# A minibinder against a bacterial DUF427 domain-containing protein

Target, a bacterial DUF427 domain-containing protein: MVMTFVNEGVSVEAELLEDRAPRTCRTVWNLLPLEGEVVHAVYSGSEVVYKFPKMVSIPPENVTSRTLPGDVAYFSIQGGESYFYPKSLAEICWFYDRDARPSSPEGPVQVSVFARIVGDATEFYKVCRRIRREGYKTIRFSRA

Starting minibinder: MTLEQKLRAARYAADKVAEGANALLYHIERGNKEGFEKNKKHFIETAKRLIKRANEVIESLEQ

Structure prediction before any mutation:
């Protein structure tokens, strides 16, 4: 899977973890290409979030609340499970530095890690850091 | 909803507004009209959410 900051022209590859998260990988792969706005997380440290435009429901797979730099994950919540999420939502989120931990305002959450960024991600992570200052950017997820 | 949950939701919305303001200021400083307009829409949405969350807290604290 290729992840591209559309306006910056910066790309990275993410290897799908099909052995550990087969349903998540299959579902996301079948939805590619995906393109939309991303924003930096407020409480999770070095995390960038893409919200699916329509609900995508996938059972939890390869879950953790302690991600590693390079992890690409799926998160979802049913509307009404938390005051912070009045409507159901689903996200692809990725973690790009040591300080990242998936979190809500109420504390750590579990995410389904389904891919890992591989190769030289230096320029890709620089763009991720700029979201803190520049605000919303556009990501594209595509088949290699 | 508990008072604690309402406070946490209001705090979260406030942090989002602050970040949105920082992004708008960044684009003003650089004369980037496209970046400003893109982030303006999200700022307005977040600011309205903060007003709603703040009102919910006020109602609880005044009772």
């Amino acid at each position: 899977m290729v992840m591209t900051f559309v306006n910056e022209g910066v790309s990275v590859e993410a290897e799908l973890l099909e052995d550990r998260a087969p349903r998540t990988c299959r579902t996301v792969w079948n939805l590619l290409p995906l393109e939309g706005e991303v924003v930096h997380a407020v409480y999770s440290g070095s995390e960038v979030v893409y919200k699916f435009p329509k609900m995508v429901s996938i059972p939890p797979e390869n879950v953790t609340s302690r991600t590693l730099p390079g992890d690409v994950a799926y998160f979802s919540i049913q509307g009404g499970e938390s005051y912070f999420y009045p409507k159901s939502l689903a996200e692809i989120c990725w973690f790009y530095d040591r300080d990242a931990r998936p979190s809500s305002p109420e504390g750590p959450v579990q995410v389904s890690v389904f891919a890992r960024i591989v190769g030289d991600a230096t320029e890709f992570y620089k763009v991720c850091r700029r979201i803190r200052r520049e605000g919303y950017k556009t990501i594209r997820f595509s088949r290699a | 909803m508990t008072l604690e949950q309402k406070l946490r939701a209001a705090r979260y919305a406030a942090d989002k507004v602050a970040e949105g303001a920082n992004a708008l200021l960044y684009h003003i400083e650089r004369g980037n009209k496209e970046g400003f307009e893109k982030n303006k829409k999200h700022f307005i949405e977040t600011a309205k959410r903060l007003i709603k969350r703040a009102n919910e807290v006020i109602e609880s604290l005044e009772q």

All structures and changes in binding described here were computed, and none was measured.

## The helical face and its polar contacts

The first mutant combined Y12K, E19L, N39D and R53P, and came out far behind the starting design in the prediction. In the binder's first helix, Y12 had rested against target V42, Y43 and P105, while E19 had made little contact. In the second, N39 had hydrogen-bonded to the target backbone at E134 and Y136, and R53 to target Y83. The mutant could not be placed reliably on the target. Proline within a helix was one plausible cause, but the mutations could not be judged separately.

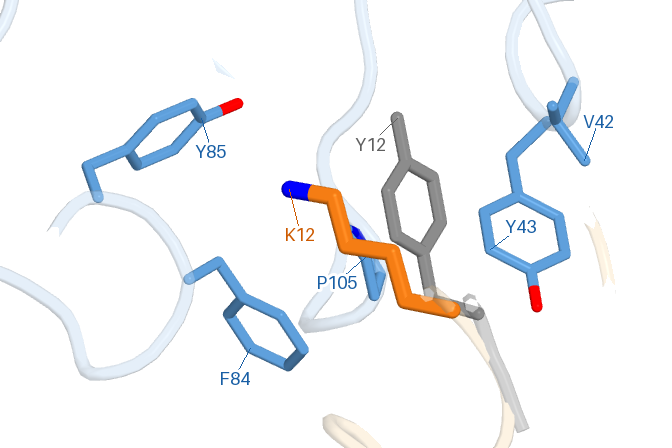
Y12K overlaid on the earlier pose near target V42, Y43 and P105, with the old side chain gray, the new one orange and target residues blue. These views use one predicted model apiece and draw its polar contacts as dashes; the text goes by what most predictions agree on, which may be fewer bonds.

Q5M left the prediction essentially unchanged, and the starting design remained the incumbent. Glutamine and methionine at this first-helix position both only grazed target Y83, F84 and E106.

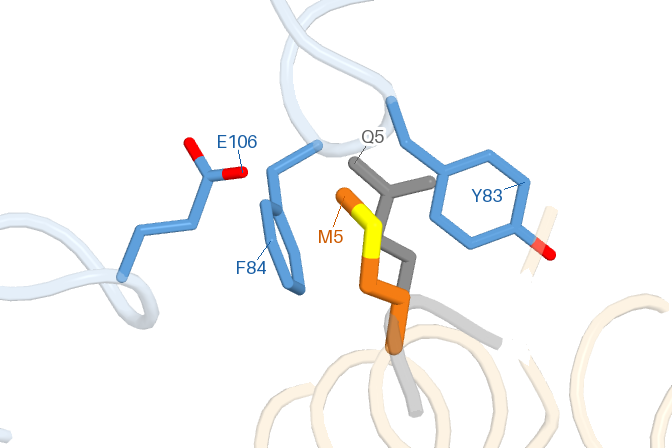
Q5M beside target Y83, F84 and E106.

H27R was expected to reduce affinity sharply. Binder H27, in the first helix, had formed a hydrogen bond to the backbone of target E134, and with arginine no dependable binding mode emerged. A backbone partner has little freedom to adjust, so the longer side chain may have been unable to reproduce that geometry.

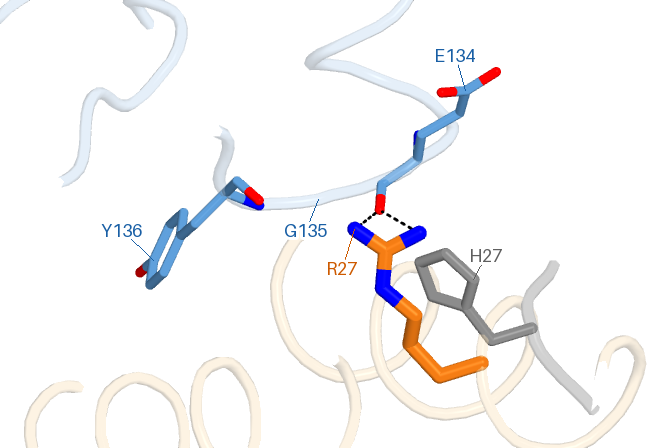
H27R beside target E134, G135 and Y136.

With H42Q, the design fell far behind in the prediction. The second-helix histidine had hydrogen-bonded to target E37 and lain against both E37 and Y136. Glutamine can also donate a hydrogen bond, so the lack of a credible complex suggested that the shape and packing of the ring mattered too.

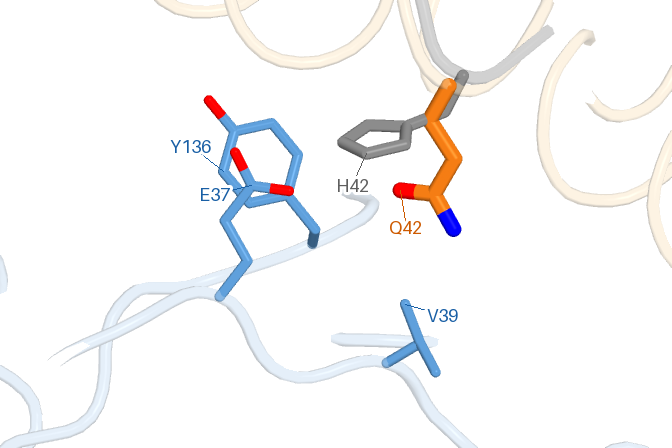
H42Q beside target E37, V39 and Y136.

Together, D15W, Y26Q and R53I were expected to reduce affinity greatly. Binder D15 had hydrogen-bonded to target Y43, binder Y26 had covered target R133 and E134, and binder R53 had engaged target Y83. The mutations altered these separate patches at once and left the binder's position uncertain, with no single cause identifiable.

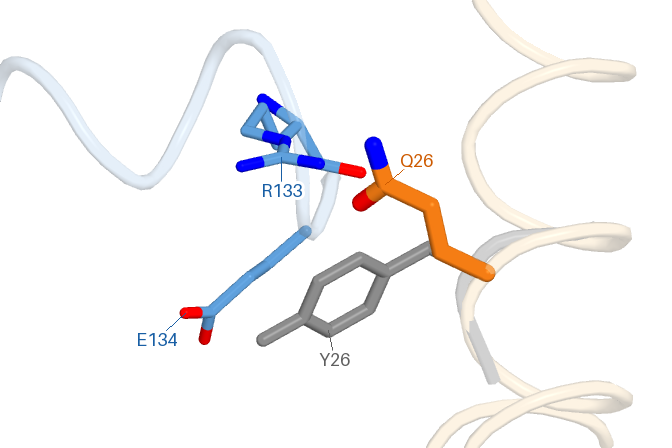
Y26Q overlaid on the earlier pose near target R133 and E134.

## The second helix and the target segment around Y136

The mutant carrying K16A, K38F and N39D came out far behind in the prediction. Binder K16 had leaned on target V42, while binder K38 had lain along target E37 and Y136 and hydrogen-bonded to T138. No trustworthy pose remained. Aspartate at binder position 39 lacks the amide with which asparagine can donate hydrogen bonds to a backbone, a possible liability shared with the first mutant.

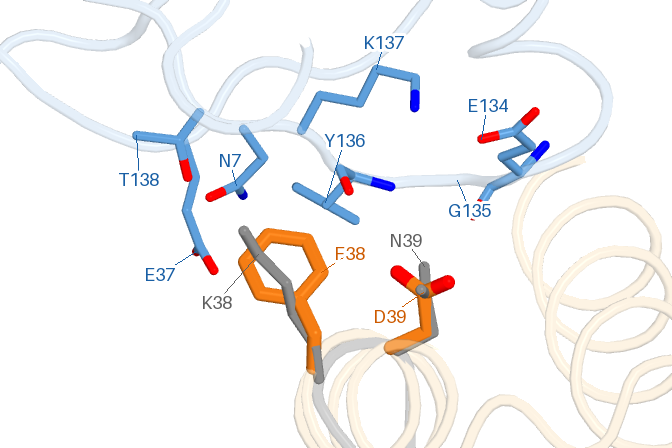
K38F and N39D overlaid on the earlier pose near target E37 and E134 through T138.

K38M came out ahead in the prediction and became the incumbent. Methionine gave up the hydrogen bond to target T138 and settled against target Y136 and K137, while binder K41 gained a salt bridge to target E37. A flexible, uncharged chain probably suited the surface by the tyrosine ring, and may have left E37 freer to pair with the neighbouring lysine.

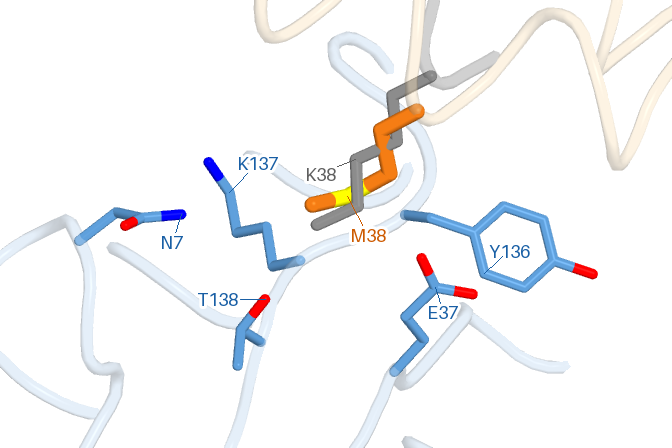
K38M beside target E37, Y136, K137 and T138.

I58L made no appreciable difference to the prediction and was set aside. Neither side chain, near the end of the second helix, was in sustained contact with the target. Some distant contacts lapsed, including the hydrogen bond from binder N39 to the backbone of target E134, without evident cost.

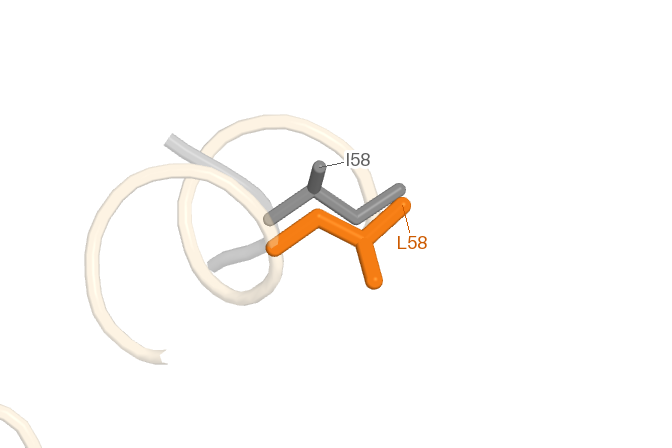
I58L, with no target residue close enough to be drawn.

## The first helix and the target loops at V42 and Y83

A large reduction in affinity was expected from K16Q. The binder's lysine had rested against target V42, and the glutamine mutant found no well-defined place on the target. Lysine has a long hydrocarbon stem beneath its charge, and exchanging it for a shorter chain with a polar amide may have spoiled a nonpolar contact.

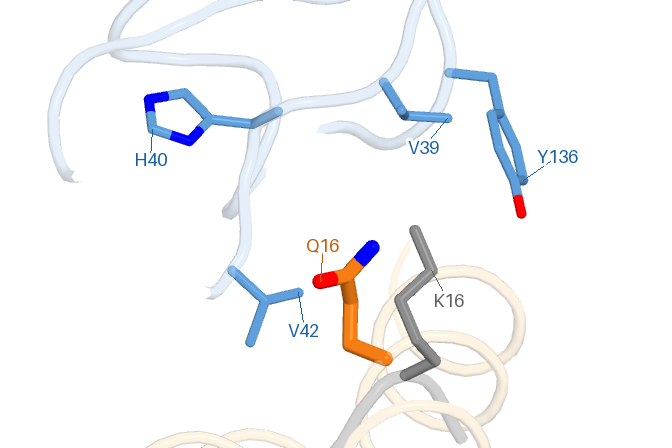
K16Q beside target V39, H40, V42 and Y136.

M1P, Y12L and K16I were jointly expected to enhance affinity, and all were carried forward. At the binder's N-terminus, P1 kept the contact with target Y83. Binder L12 met target V42, Y43 and P105 as tyrosine had, whereas I16 only brushed V42. Binder Q5 gained packing against target F84 and a hydrogen bond to E106, and binder K6 reached target Y83, although binder D15 lost its hydrogen bond to target Y43. The smaller aliphatic residues may have let the helix settle differently. No one mutation could be credited, but in this setting position 16 evidently did not need a charge.

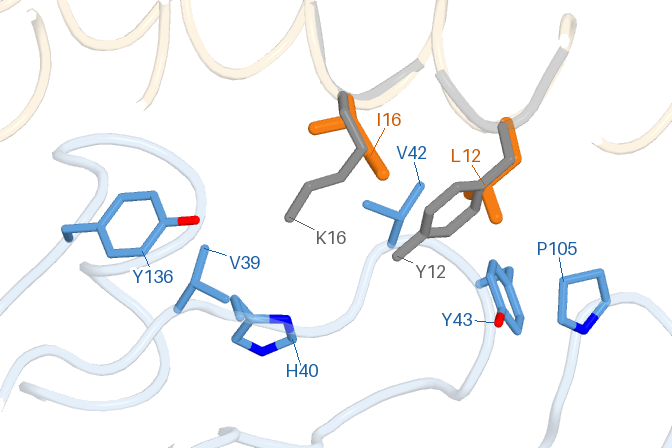
Y12L and K16I beside target V42, Y43 and P105.

The combination of L12F, E19N, K41Y and R53W came out behind in the prediction. Binder F12 still met target Y43 and P105 but no longer V42, and position 19 stayed peripheral. Tyrosine at binder position 41 forfeited the salt bridge to target E37, and tryptophan at 53 touched target Y83 without arginine's hydrogen bonds. The added aromatic bulk apparently did not compensate for the interactions it replaced.

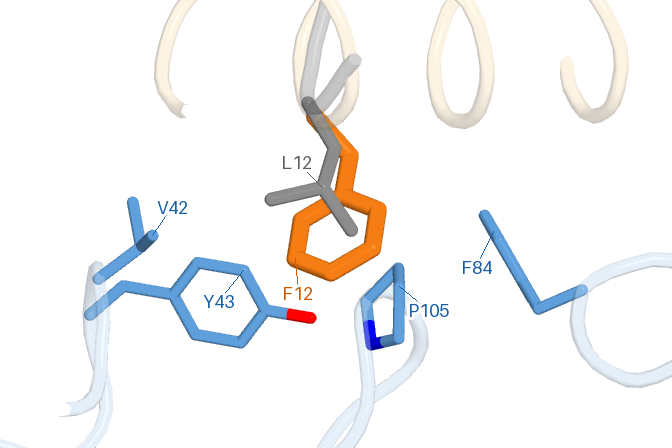
L12F beside target V42, Y43, F84 and P105.

A9G, Y26F and E56D finished about level with the incumbent in the prediction and were not retained. Glycine at binder position 9 largely lost touch with target Y83 and F84. Binder F26 still covered target R133 and E134, suggesting that the ring mattered more than the hydroxyl. Binder D56 kept a hydrogen bond to target Y83, while binder R53 lost its own. The contacts did not explain why these losses cost so little.

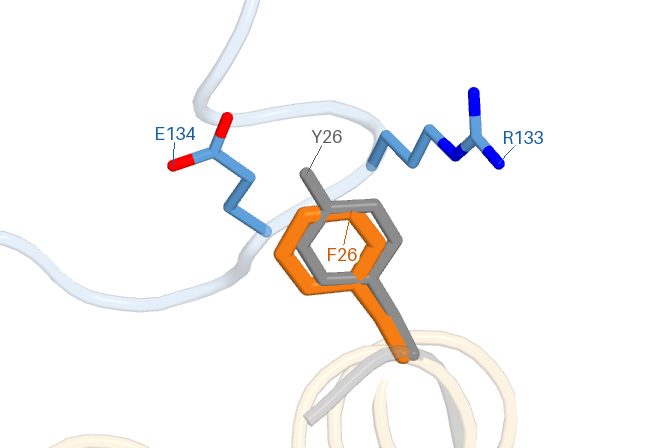
Y26F beside target R133 and E134.

Affinity was expected to be reduced by P1I, Q5I and R49W. Binder I1 still met target Y83, and binder I5 lay against target Y83 and F84 but could not hydrogen-bond to E106. In the second helix, W49 made no lasting contact, like the arginine before it. Binder K6 and E56 both lost their packing against target Y83, so the branched isoleucines may have disturbed the fit around that ring.

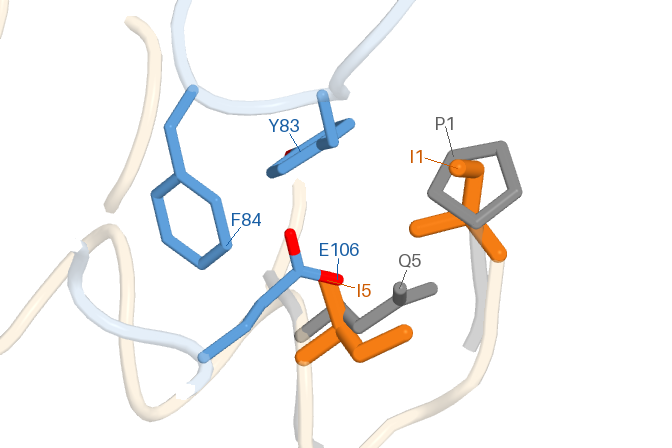
Q5I and P1I beside target Y83, F84 and E106.

A9M, L12I, H27F and R53E put the design far behind in the prediction. No reliable complex was obtained, and several explanations were plausible. Methionine may have crowded the space where binder A9 met target Y83 and F84. Phenylalanine could not replace the side-chain hydrogen bonding of binder H27 at target E134, and glutamate at binder position 53 reversed the charge beside target Y83.

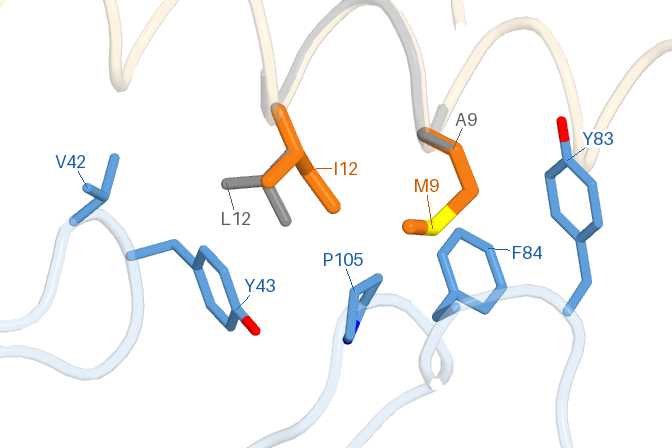
L12I and A9M overlaid on the earlier pose near target Y43, Y83, F84 and P105.

## The margins of the interface

The mutant with I16V, L25E and R49F came out ahead in the prediction and replaced the incumbent. Binder F49 rested against target P86, where arginine had made no stable contact. Binder V16 remained in glancing contact with target V42, and position 25 did not engage the target. Elsewhere, binder R8 regained a hydrogen bond to the backbone of target P105, while binder Q5 and L12 lost their respective contacts with target E106 and V42. Aromatic rings pack well against proline, making F49 a likely contributor, although it was not tested alone.

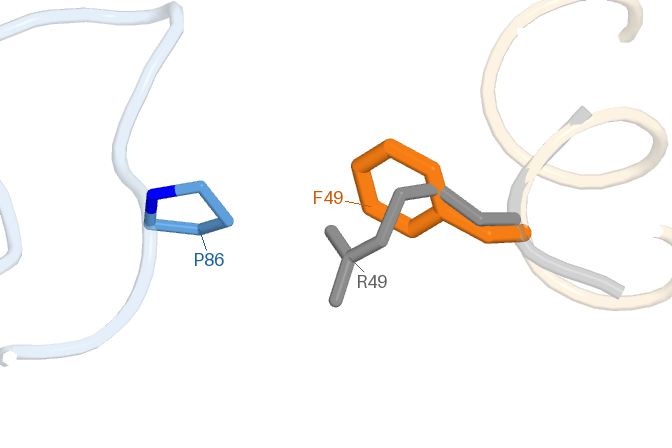
R49F beside target P86.

Y26F, F49W and E56F were expected to reduce affinity. Binder F26 and W49 preserved the contacts of their predecessors, with target R133 and E134 and with target P86, respectively. Binder F56, however, scarcely reached target Y83, which glutamate had both touched and hydrogen-bonded. That loss seemed the likeliest explanation, especially as Y26F had already appeared in a neutral mutant.

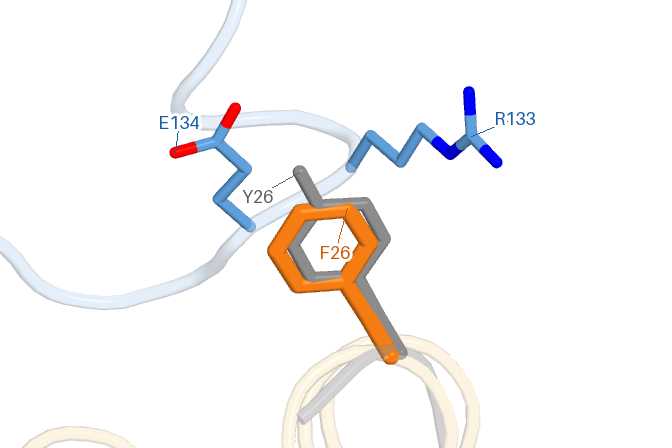
Y26F beside target R133 and E134.

With N22W, N39D and E56I, the design came out far behind in the prediction. Binder N22 had only skimmed target R133, but binder N39 had fitted against target G135 and hydrogen-bonded to the backbone of Y136. Isoleucine also removed the binder carboxylate that had paired with target Y83. Once again, a mutant containing N39D had no convincing pose, and once again other mutations could have been responsible.

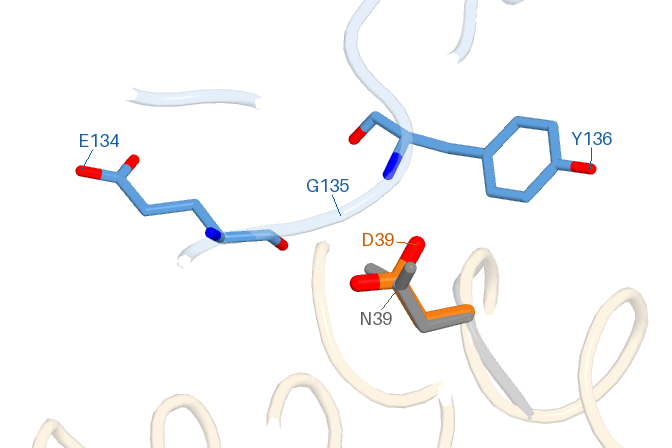
N39D overlaid on the earlier pose near target E134, G135 and Y136.

Q5M, E19A, N32D and I58L were together expected to enhance affinity and were adopted. Binder M5 lay against target F84 as glutamine had, while binder A19, L58 and the loop residue D32 had no persistent target partners. Binder R8 lost its hydrogen bond to target P105, and binder M38 its contact with target K137, so the contacts did not account for the gain. Q5M and I58L had each been neutral alone in earlier designs, pointing to the other mutations or to an effect of context.

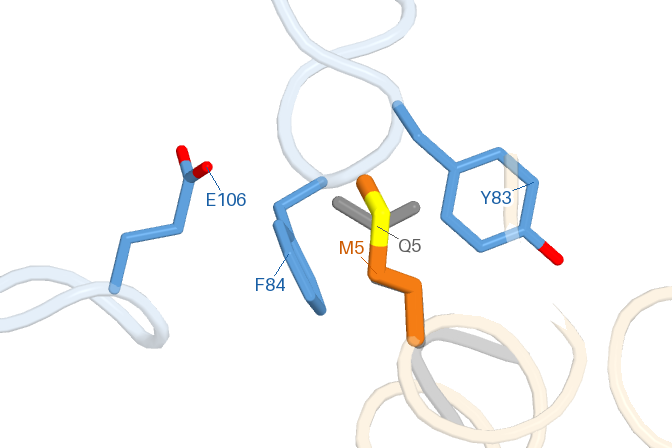
Q5M beside target Y83, F84 and E106.

## The interface as a whole

This last mutant was the best design overall, and came out far ahead of the starting design in the prediction, with a confidently modelled interface. It carried M1P, Q5M, Y12L, K16V, E19A, L25E, N32D, K38M, R49F and I58L.

Final minibinder: PTLEMKLRAARLAADVVAAGANALEYHIERGDKEGFEMNKKHFIETAKFLIKRANEVLESLEQ

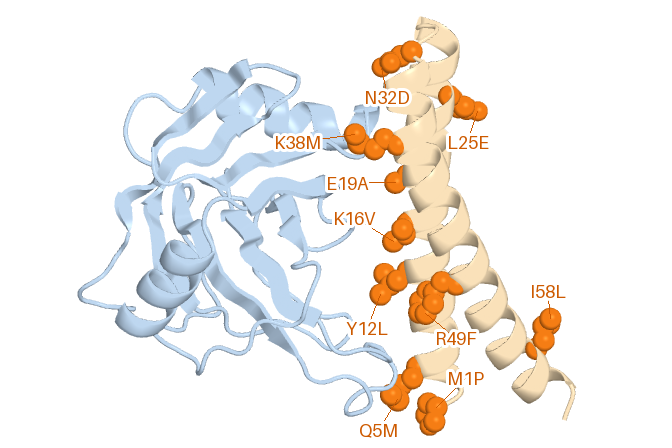
The final complex, with the target pale blue, the binder pale orange and side chains that differ from the start shown as orange spheres.

The predictions favored precise polar contacts around target E37 and the E134–Y136 loop. Binder H27 and H42 had the clearest support, since a single substitution at either was very costly. The case for an amide at binder position 39 rested on combined mutations. Nearby, methionine was preferred to lysine at binder position 38, with binder K41 supplying the charge opposite target E37, and binder position 26 held an aromatic ring against target R133 and E134.

Across the other target loops, the favored binders had alanine at 9 against target Y83 and F84, leucine at 12 against target Y43 and P105, a branched aliphatic residue at 16 near target V42, and phenylalanine at 49 against target P86. They also kept R53 and E56 as hydrogen-bonding partners for target Y83. These preferences came mostly from grouped mutations and were correspondingly less certain.

The predictions argued most directly against H27R, H42Q and K16Q in the binder. More tentatively, they favored avoiding N39D, replacement of R53, and nonpolar side chains at position 56.